User: This site on peptide deformylase from a Paracoccaceae bacterium mixes charged side chains and nonpolar patches with glycine-rich loops that offer mostly backbone. How can a 67-residue minibinder suit all three?

Target sequence: MTVRRILYYPNPALRKEAKLISKITRETRHLARDMLDTMYDAGGIGLAAPQIGVNLQMFTMDCGNEDEPARVFINPTIIDSSEETETAQEGCLSFPEQYVDIERPFHCSVRYRNLVGKIVKESFEGLEARCVQHEIDHLKGKLFIDHVSILQRNILLHNLKKLLAERQVRGPKFQRS

Starting binder: MSLEELLLDDDDDDDDEEIRRRLRYYRAYREFLIAQRRRYEANGREFRESREFRELYEAFLERFRRR

Predicted starting complex, target first:
Amino acid sequence: MTVRRILYYPNPALRKEAKLISKITRETRHLARDMLDTMYDAGGIGLAAPQIGVNLQMFTMDCGNEDEPARVFINPTIIDSSEETETAQEGCLSFPEQYVDIERPFHCSVRYRNLVGKIVKESFEGLEARCVQHEIDHLKGKLFIDHVSILQRNILLHNLKKLLAERQVRGPKFQRS
Amino acid sequence: MSLEELLLDDDDDDDDEEIRRRLRYYRAYREFLIAQRRRYEANGREFRESREFRELYEAFLERFRRR
């Protein structure tokens, strides 16, 4: 079990469409364990496998709902979404310290496999709906910057480039122990 | 399956001390996450990934590492 390195934009792995997981194996469970470990180590509420360089359809989520455990989603598909939307701030572990408001459906329903291989249909709203839509985008090679204007995107990417250059010069500010 | 079940349902010979250390962190982070969501919602604020949340997380991490 290992904390994996999170890839930063513009790493090309973030733009690949992820492949289906055909069988849930010991390796699949190890990946899920590493992704949960990596998500928690980075202080995130969601993580998609492409963000650690794994081109497979898996993401993890823990939005701090005390009634729900941390979740693993395998081969997820949005099967329904509301016309009602909400605009709220999003961040992404692949865009450190960057935050932008994004409009998304307030409700969605997702079909996915859990770690024991069962097909689950589940409905989400609010923060959880936002998170699953964000993470499923990753599996399609879509990034949250794709949802904003060209001007907002350029400002965000300029700030990101500056931050990453500073981290490279200053060293271990982003180091995981 | 929970993270704890996933960690405990491991067929390799992982070090039991390492597993216990990771479980302590996961429980602490999850408690932190639940507490922050409650605090935001109690104040009529939406809980989201934000600069404020990131700063709170970094403070939590520093405190956890000291112990």

Model: Each mutant can be compared with the working design, the best one so far. All structures and binding effects here are computed predictions, not experimental findings.

User: What happens to binding when the binder carries E46Q?

Model: Predicted binding stays level, so the substitution is not kept. Binder loop residue Glu46 lies near the target's like-charged Glu86, and glutamine turns that repulsion into a hydrogen bond. Binder Asp11 loses its salt bridge to target Arg26, possibly offsetting the gain.

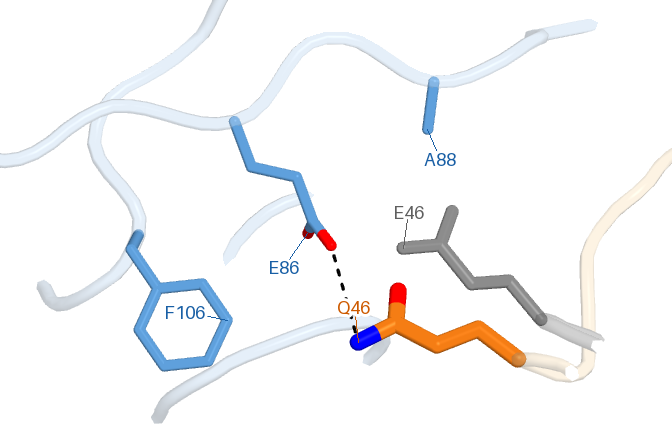
E46Q, with the old side chain gray, the new one orange, and target Glu86, Ala88 and Phe106 blue. Only one of the repeated predictions is pictured each time, with dashes for its possible hydrogen bonds; the text goes by what most predictions agree on, which may be fewer bonds.

User: Is the R38H, E49Y, R51N mutant a stronger binder?

Model: No, it is predicted to be weaker and is dropped. Binder His38 replaces a salt bridge to target Glu66 with a hydrogen bond, while Asn51 loses arginine's bond to the target's Glu97 backbone. Binder residue 49 moves from target Ile45 and Gly91 to Gly43, Gly44 and Tyr99. The lost arginine contacts may outweigh that new packing.

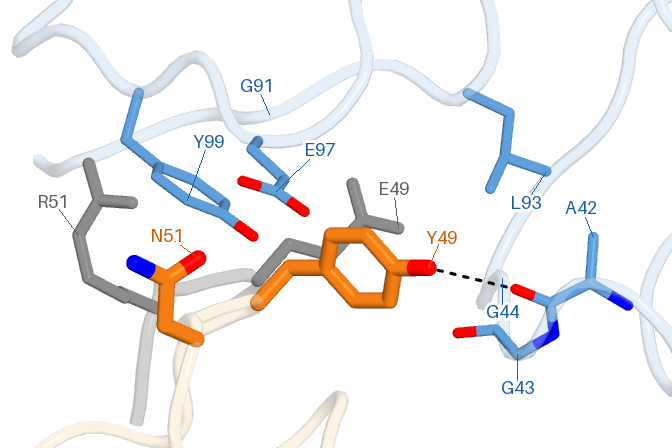
E49Y and R51N near target Gly43, Glu97 and Tyr99.

User: What do D10A, R37F and Y57V do to affinity?

Model: They lower predicted affinity sharply and are discarded. Binder Ala10 loses a salt bridge to target Arg33. Phenylalanine at binder position 37 cannot reproduce arginine's bonds to target Glu128 and the Cys63 backbone, and valine at 57 loses a bond to the target's Asp41 backbone. Any of these losses could matter.

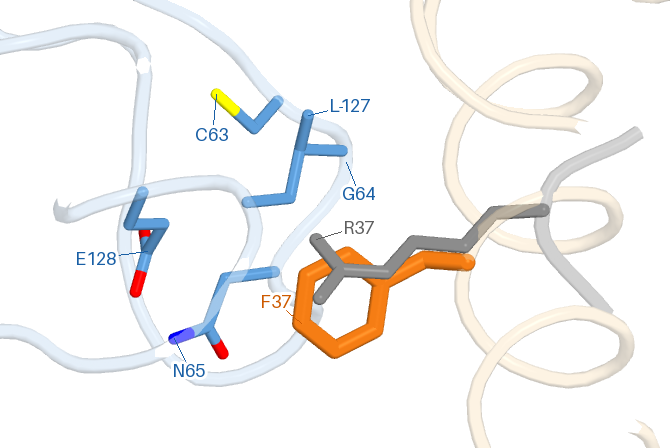
R37F beside target Cys63, Gly64, Asn65 and Glu128.

User: What happens to binding with Y25F?

Model: Predicted binding improves, and this becomes the working design. In the binder's second helix, residue 25 gives up a hydrogen bond to the backbone of target Tyr40, but its ring stays against that residue and also meets Asp41. The hydroxyl may not have repaid the cost of shedding water.

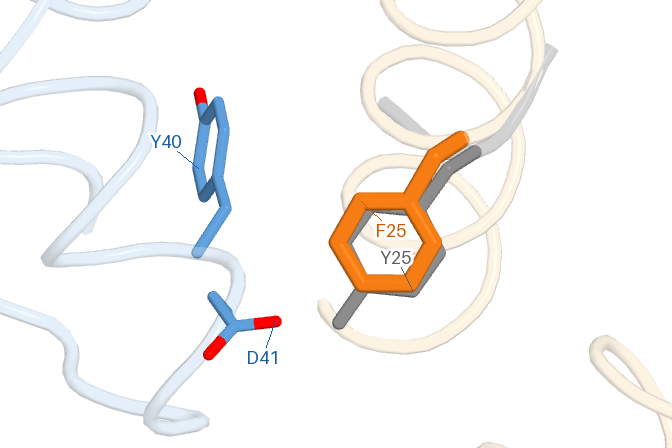
Y25F against target Tyr40 and Asp41.

User: Does the R48Y, Y57R mutant bind more strongly?

Model: No, it is modelled as far weaker and is set aside. Binder loop residue Tyr48 gains contacts with target Glu86, Ala88, Leu127 and Arg130. In the third helix, however, Arg57 loses tyrosine's contact with target Ala42 and its bonds to the Tyr40 and Asp41 backbone, which may count for more.

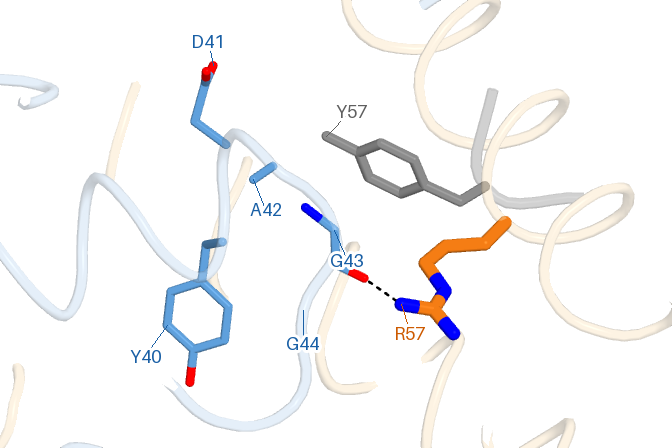
Y57R beside the target stretch from Tyr40 to Gly44.

User: What do Y26A, I34L and E49T do to affinity?

Model: They raise predicted affinity, and all are carried forward. Binder Ala26 still touches target Tyr40 but loses a hydrogen bond to Asp37. Binder Leu34 covers target Gly64 and Glu66 as isoleucine did, while Thr49 retains only the contact with target Ile45. Binder Arg22 gains a salt bridge to target Asp41, which may help, though no single substitution can be credited.

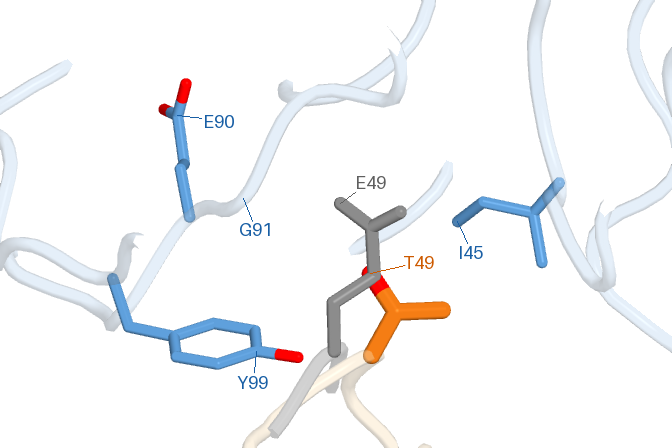
E49T near target Ile45, Gly91 and Tyr99.

User: What happens when the binder carries M1L and Y57L?

Model: Predicted binding deteriorates severely, with no reliable placement of the binder, so the working design stands. Binder Met1 only grazes target Pro69, whereas Tyr57 bonds to the target's Asp41 and Gly43 backbone. Losing the tyrosine seems the likelier cause.

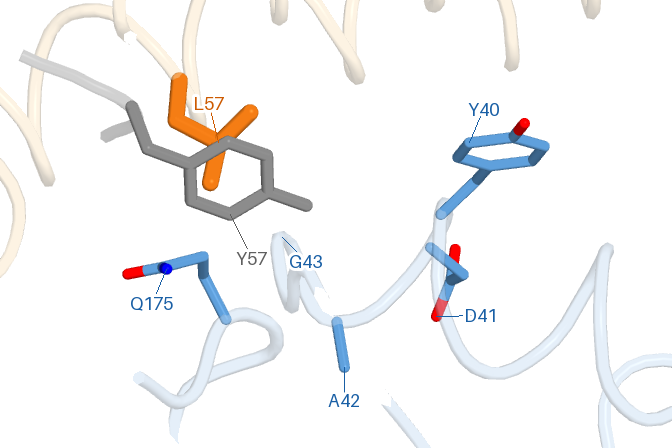
Y57L near target Asp41, Ala42 and Gly43.

User: Is the L33F, S50H mutant stronger?

Model: No, it is predicted to be much weaker and is dropped, its binding geometry uncertain. Binder Leu33 fits against target Ile45, Asp62 and Gly64, where a ring may be too bulky. Histidine could also crowd the binder loop, where Ser50 skims target Gln89 and Tyr99.

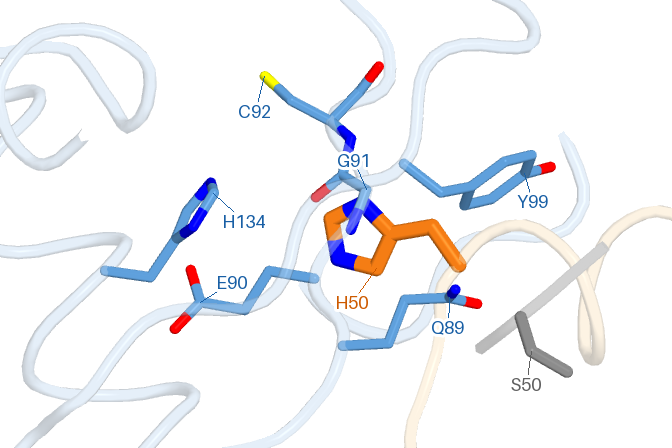
S50H laid onto the earlier design's pose, near target Gln89 and Tyr99.

User: How do R30Q and R37W affect affinity?

Model: They greatly lower computed affinity and are not kept. These second-helix arginines form salt bridges with target Asp62 and Glu128, respectively. In the mutant the binder shifts, its Gln30 bonds to target Tyr40, and its Trp37 lies against target Glu128 without a matching charge. This acidic region appears to favor positive partners.

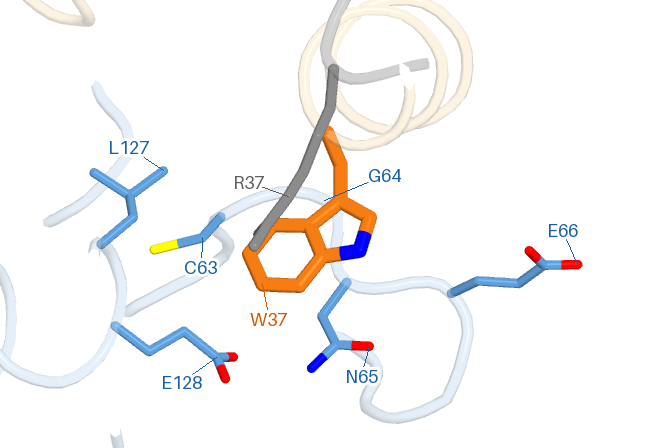
R37W beside target Cys63, Gly64, Asn65 and Glu128.

User: What happens to binding with L7V, Y29W and R54Q?

Model: It is expected to deteriorate badly, and the mutant, lacking a dependable pose, is discarded. In the working design, Leu7 touches target Met1 and Leu36, Tyr29 bonds to the target's Gly43 and Gly44 backbone, and Arg54 to that of Ala42. Tryptophan lacks tyrosine's hydroxyl, but the effects cannot be separated.

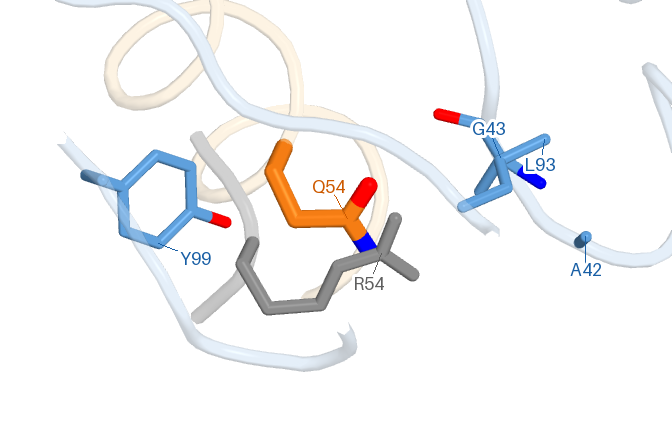
R54Q near target Ala42, Gly43 and Tyr99.

User: Is the Y57K mutant a stronger binder?

Model: No, it is predicted to be far weaker and is rejected. Lysine keeps the contacts with target Gly43 but loses those with Asp41 and Ala42. This lone substitution suggests that the loop needs tyrosine's flat ring and hydroxyl, consistent with the valine, arginine and leucine mutants.

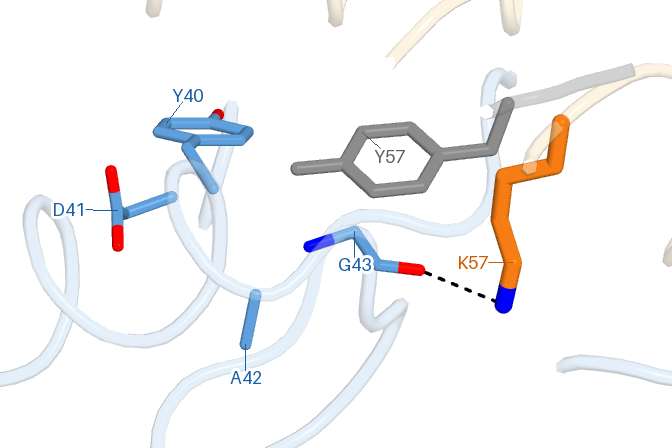
Y57K beside target Asp41, Ala42 and Gly43.

User: What does L8R do to affinity?

Model: Nothing meaningful: predicted affinity holds steady, and Leu8 stays. This residue in the binder's first helix hardly reaches target Arg33. Arginine adds a hydrogen bond there through its own backbone, so the side chain seems to contribute little.

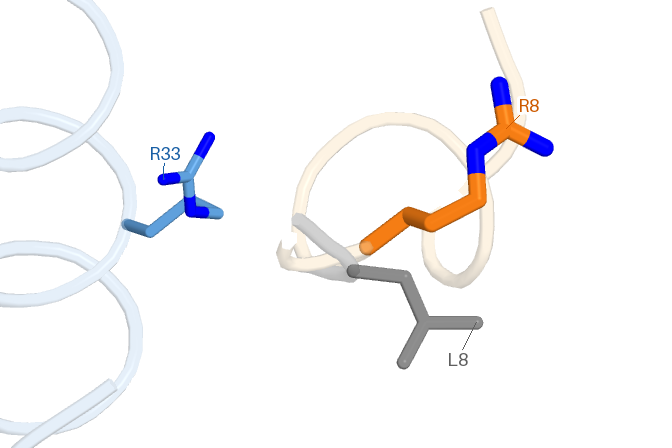
L8R near target Arg33.

User: What happens when the binder carries I19T and L33K?

Model: Predicted binding falls steeply, no trustworthy arrangement emerges, and neither is kept. Binder Ile19 only brushes target Met1, so suspicion falls on position 33. Burying lysine's charge against target Ile45 could be costly, even with Asp62 nearby.

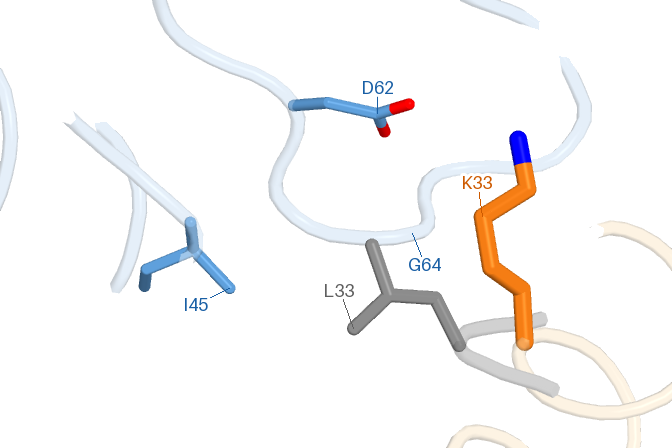
L33K laid onto the earlier design's pose, beside target Ile45, Asp62 and Gly64.

User: Does the L23V, F53L mutant bind more tightly?

Model: No, it is modelled as weaker, leaving the working design unchanged. Binder Val23 retains little of leucine's contact with target Met1, and Leu53 loses phenylalanine's faint touch on target Gly43. Such small changes do not readily explain the decline.

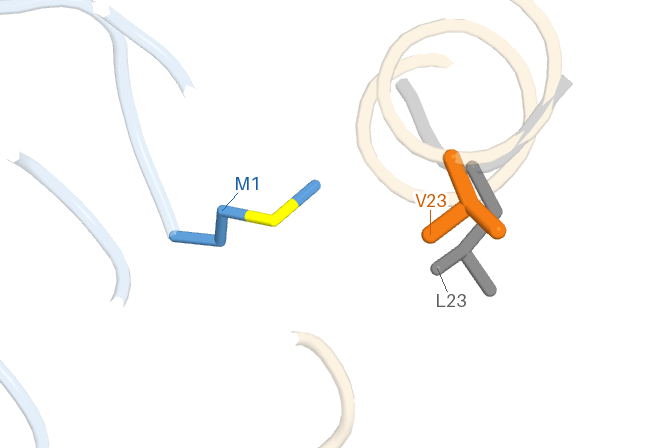
L23V near target Met1.

User: What do L7H, Y29M and S50H do to affinity?

Model: They lower predicted affinity drastically and are dropped, with the binder's position unresolved. Methionine cannot replicate the hydroxyl bonds from binder Tyr29 to target Gly43 and Gly44. That is a plausible cause, although either histidine could contribute.

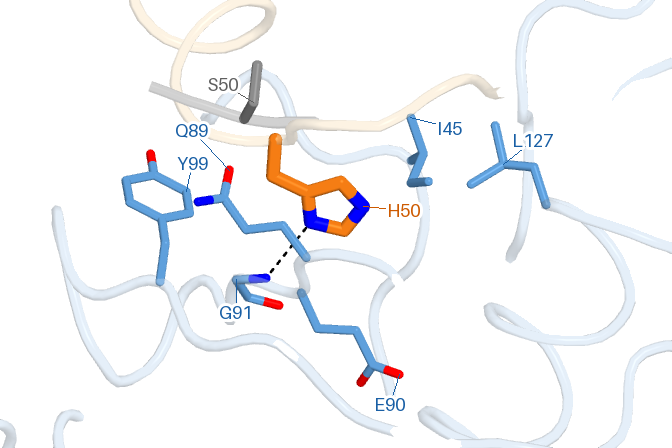
S50H near target Gln89, Gly91 and Tyr99.

User: What happens to binding with I19V and L23V?

Model: It is expected to stay level, so neither is adopted. Both second-helix valines make only glancing contact with target Met1. Since L23V is tolerated here, F53L may explain the earlier decline.

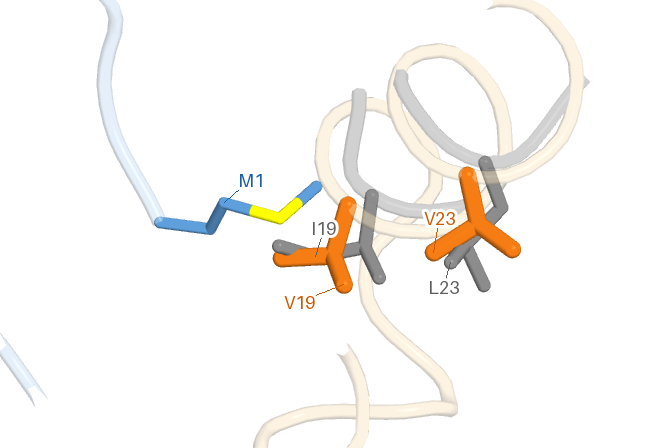
I19V and L23V near target Met1.

User: Is the L7Y, D9S mutant a stronger binder?

Model: Yes, it is predicted to be stronger and becomes the working design. In the binder's first helix, Tyr7 keeps leucine's contact with target Met1, trades Leu36 for Arg33 and Asp37, and hydrogen-bonds to Asp37. Binder Ser9 gives up a salt bridge to target Arg33. Tyrosine's reach and polar tip may suit this mixed surface, though its effect is not isolated.

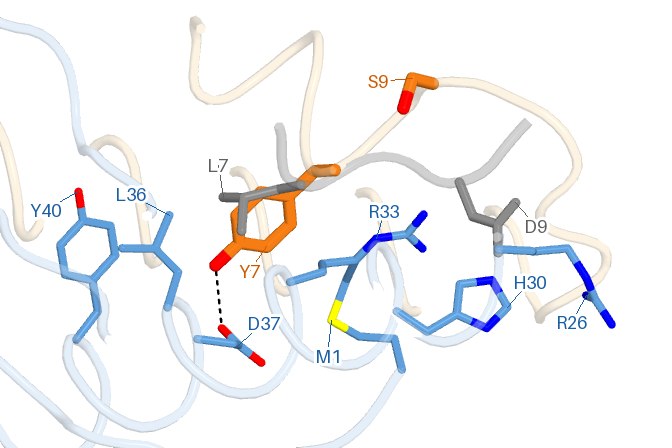
L7Y and D9S near target Met1, Arg33, Leu36 and Asp37.

User: Which design is best overall?

Model: The one carrying L7Y, D9S, Y25F, Y26A, I34L and E49T. It is predicted to bind far better than the start, with a confidently modelled interface.

Final binder: MSLEELYLSDDDDDDDEEIRRRLRFARAYREFLLAQRRRYEANGREFRTSREFRELYEAFLERFRRR

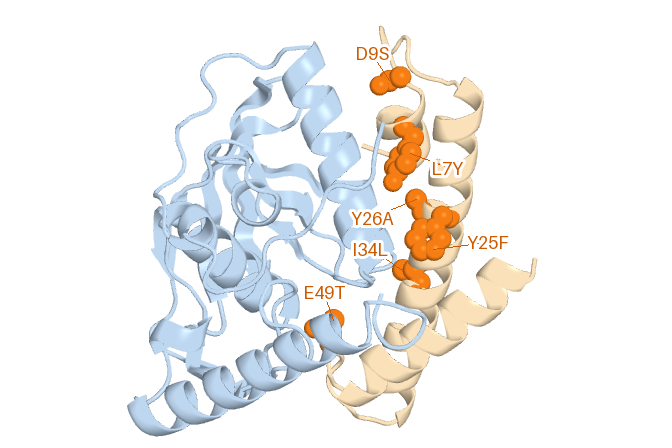
The final complex, with the target pale blue, the binder pale orange and side chains that differ from the start as orange spheres.

User: What does this target want from a binder?

Model: The predictions favor tyrosines at binder positions 57 and 29, laying rings against the target loop around Gly43 and bonding to its backbone. They also favor phenylalanine at 25 against target Tyr40, leucine at 33 against target Ile45, and arginines at 30 and 37 for target Asp62 and Glu128. Tyrosine at 7 and small residues at 26 and 49 accompany predicted gains. The evidence is clearest at 25 and 57, where substitutions occur alone.

The predictions argue against replacing the binder's loop-facing tyrosines, neutralizing its arginines at 30 and 37, or putting bulk or charge at 33. They do not reward every hydrogen bond: adding one at 46 brings no gain, while position 25 does better with a plain aromatic ring.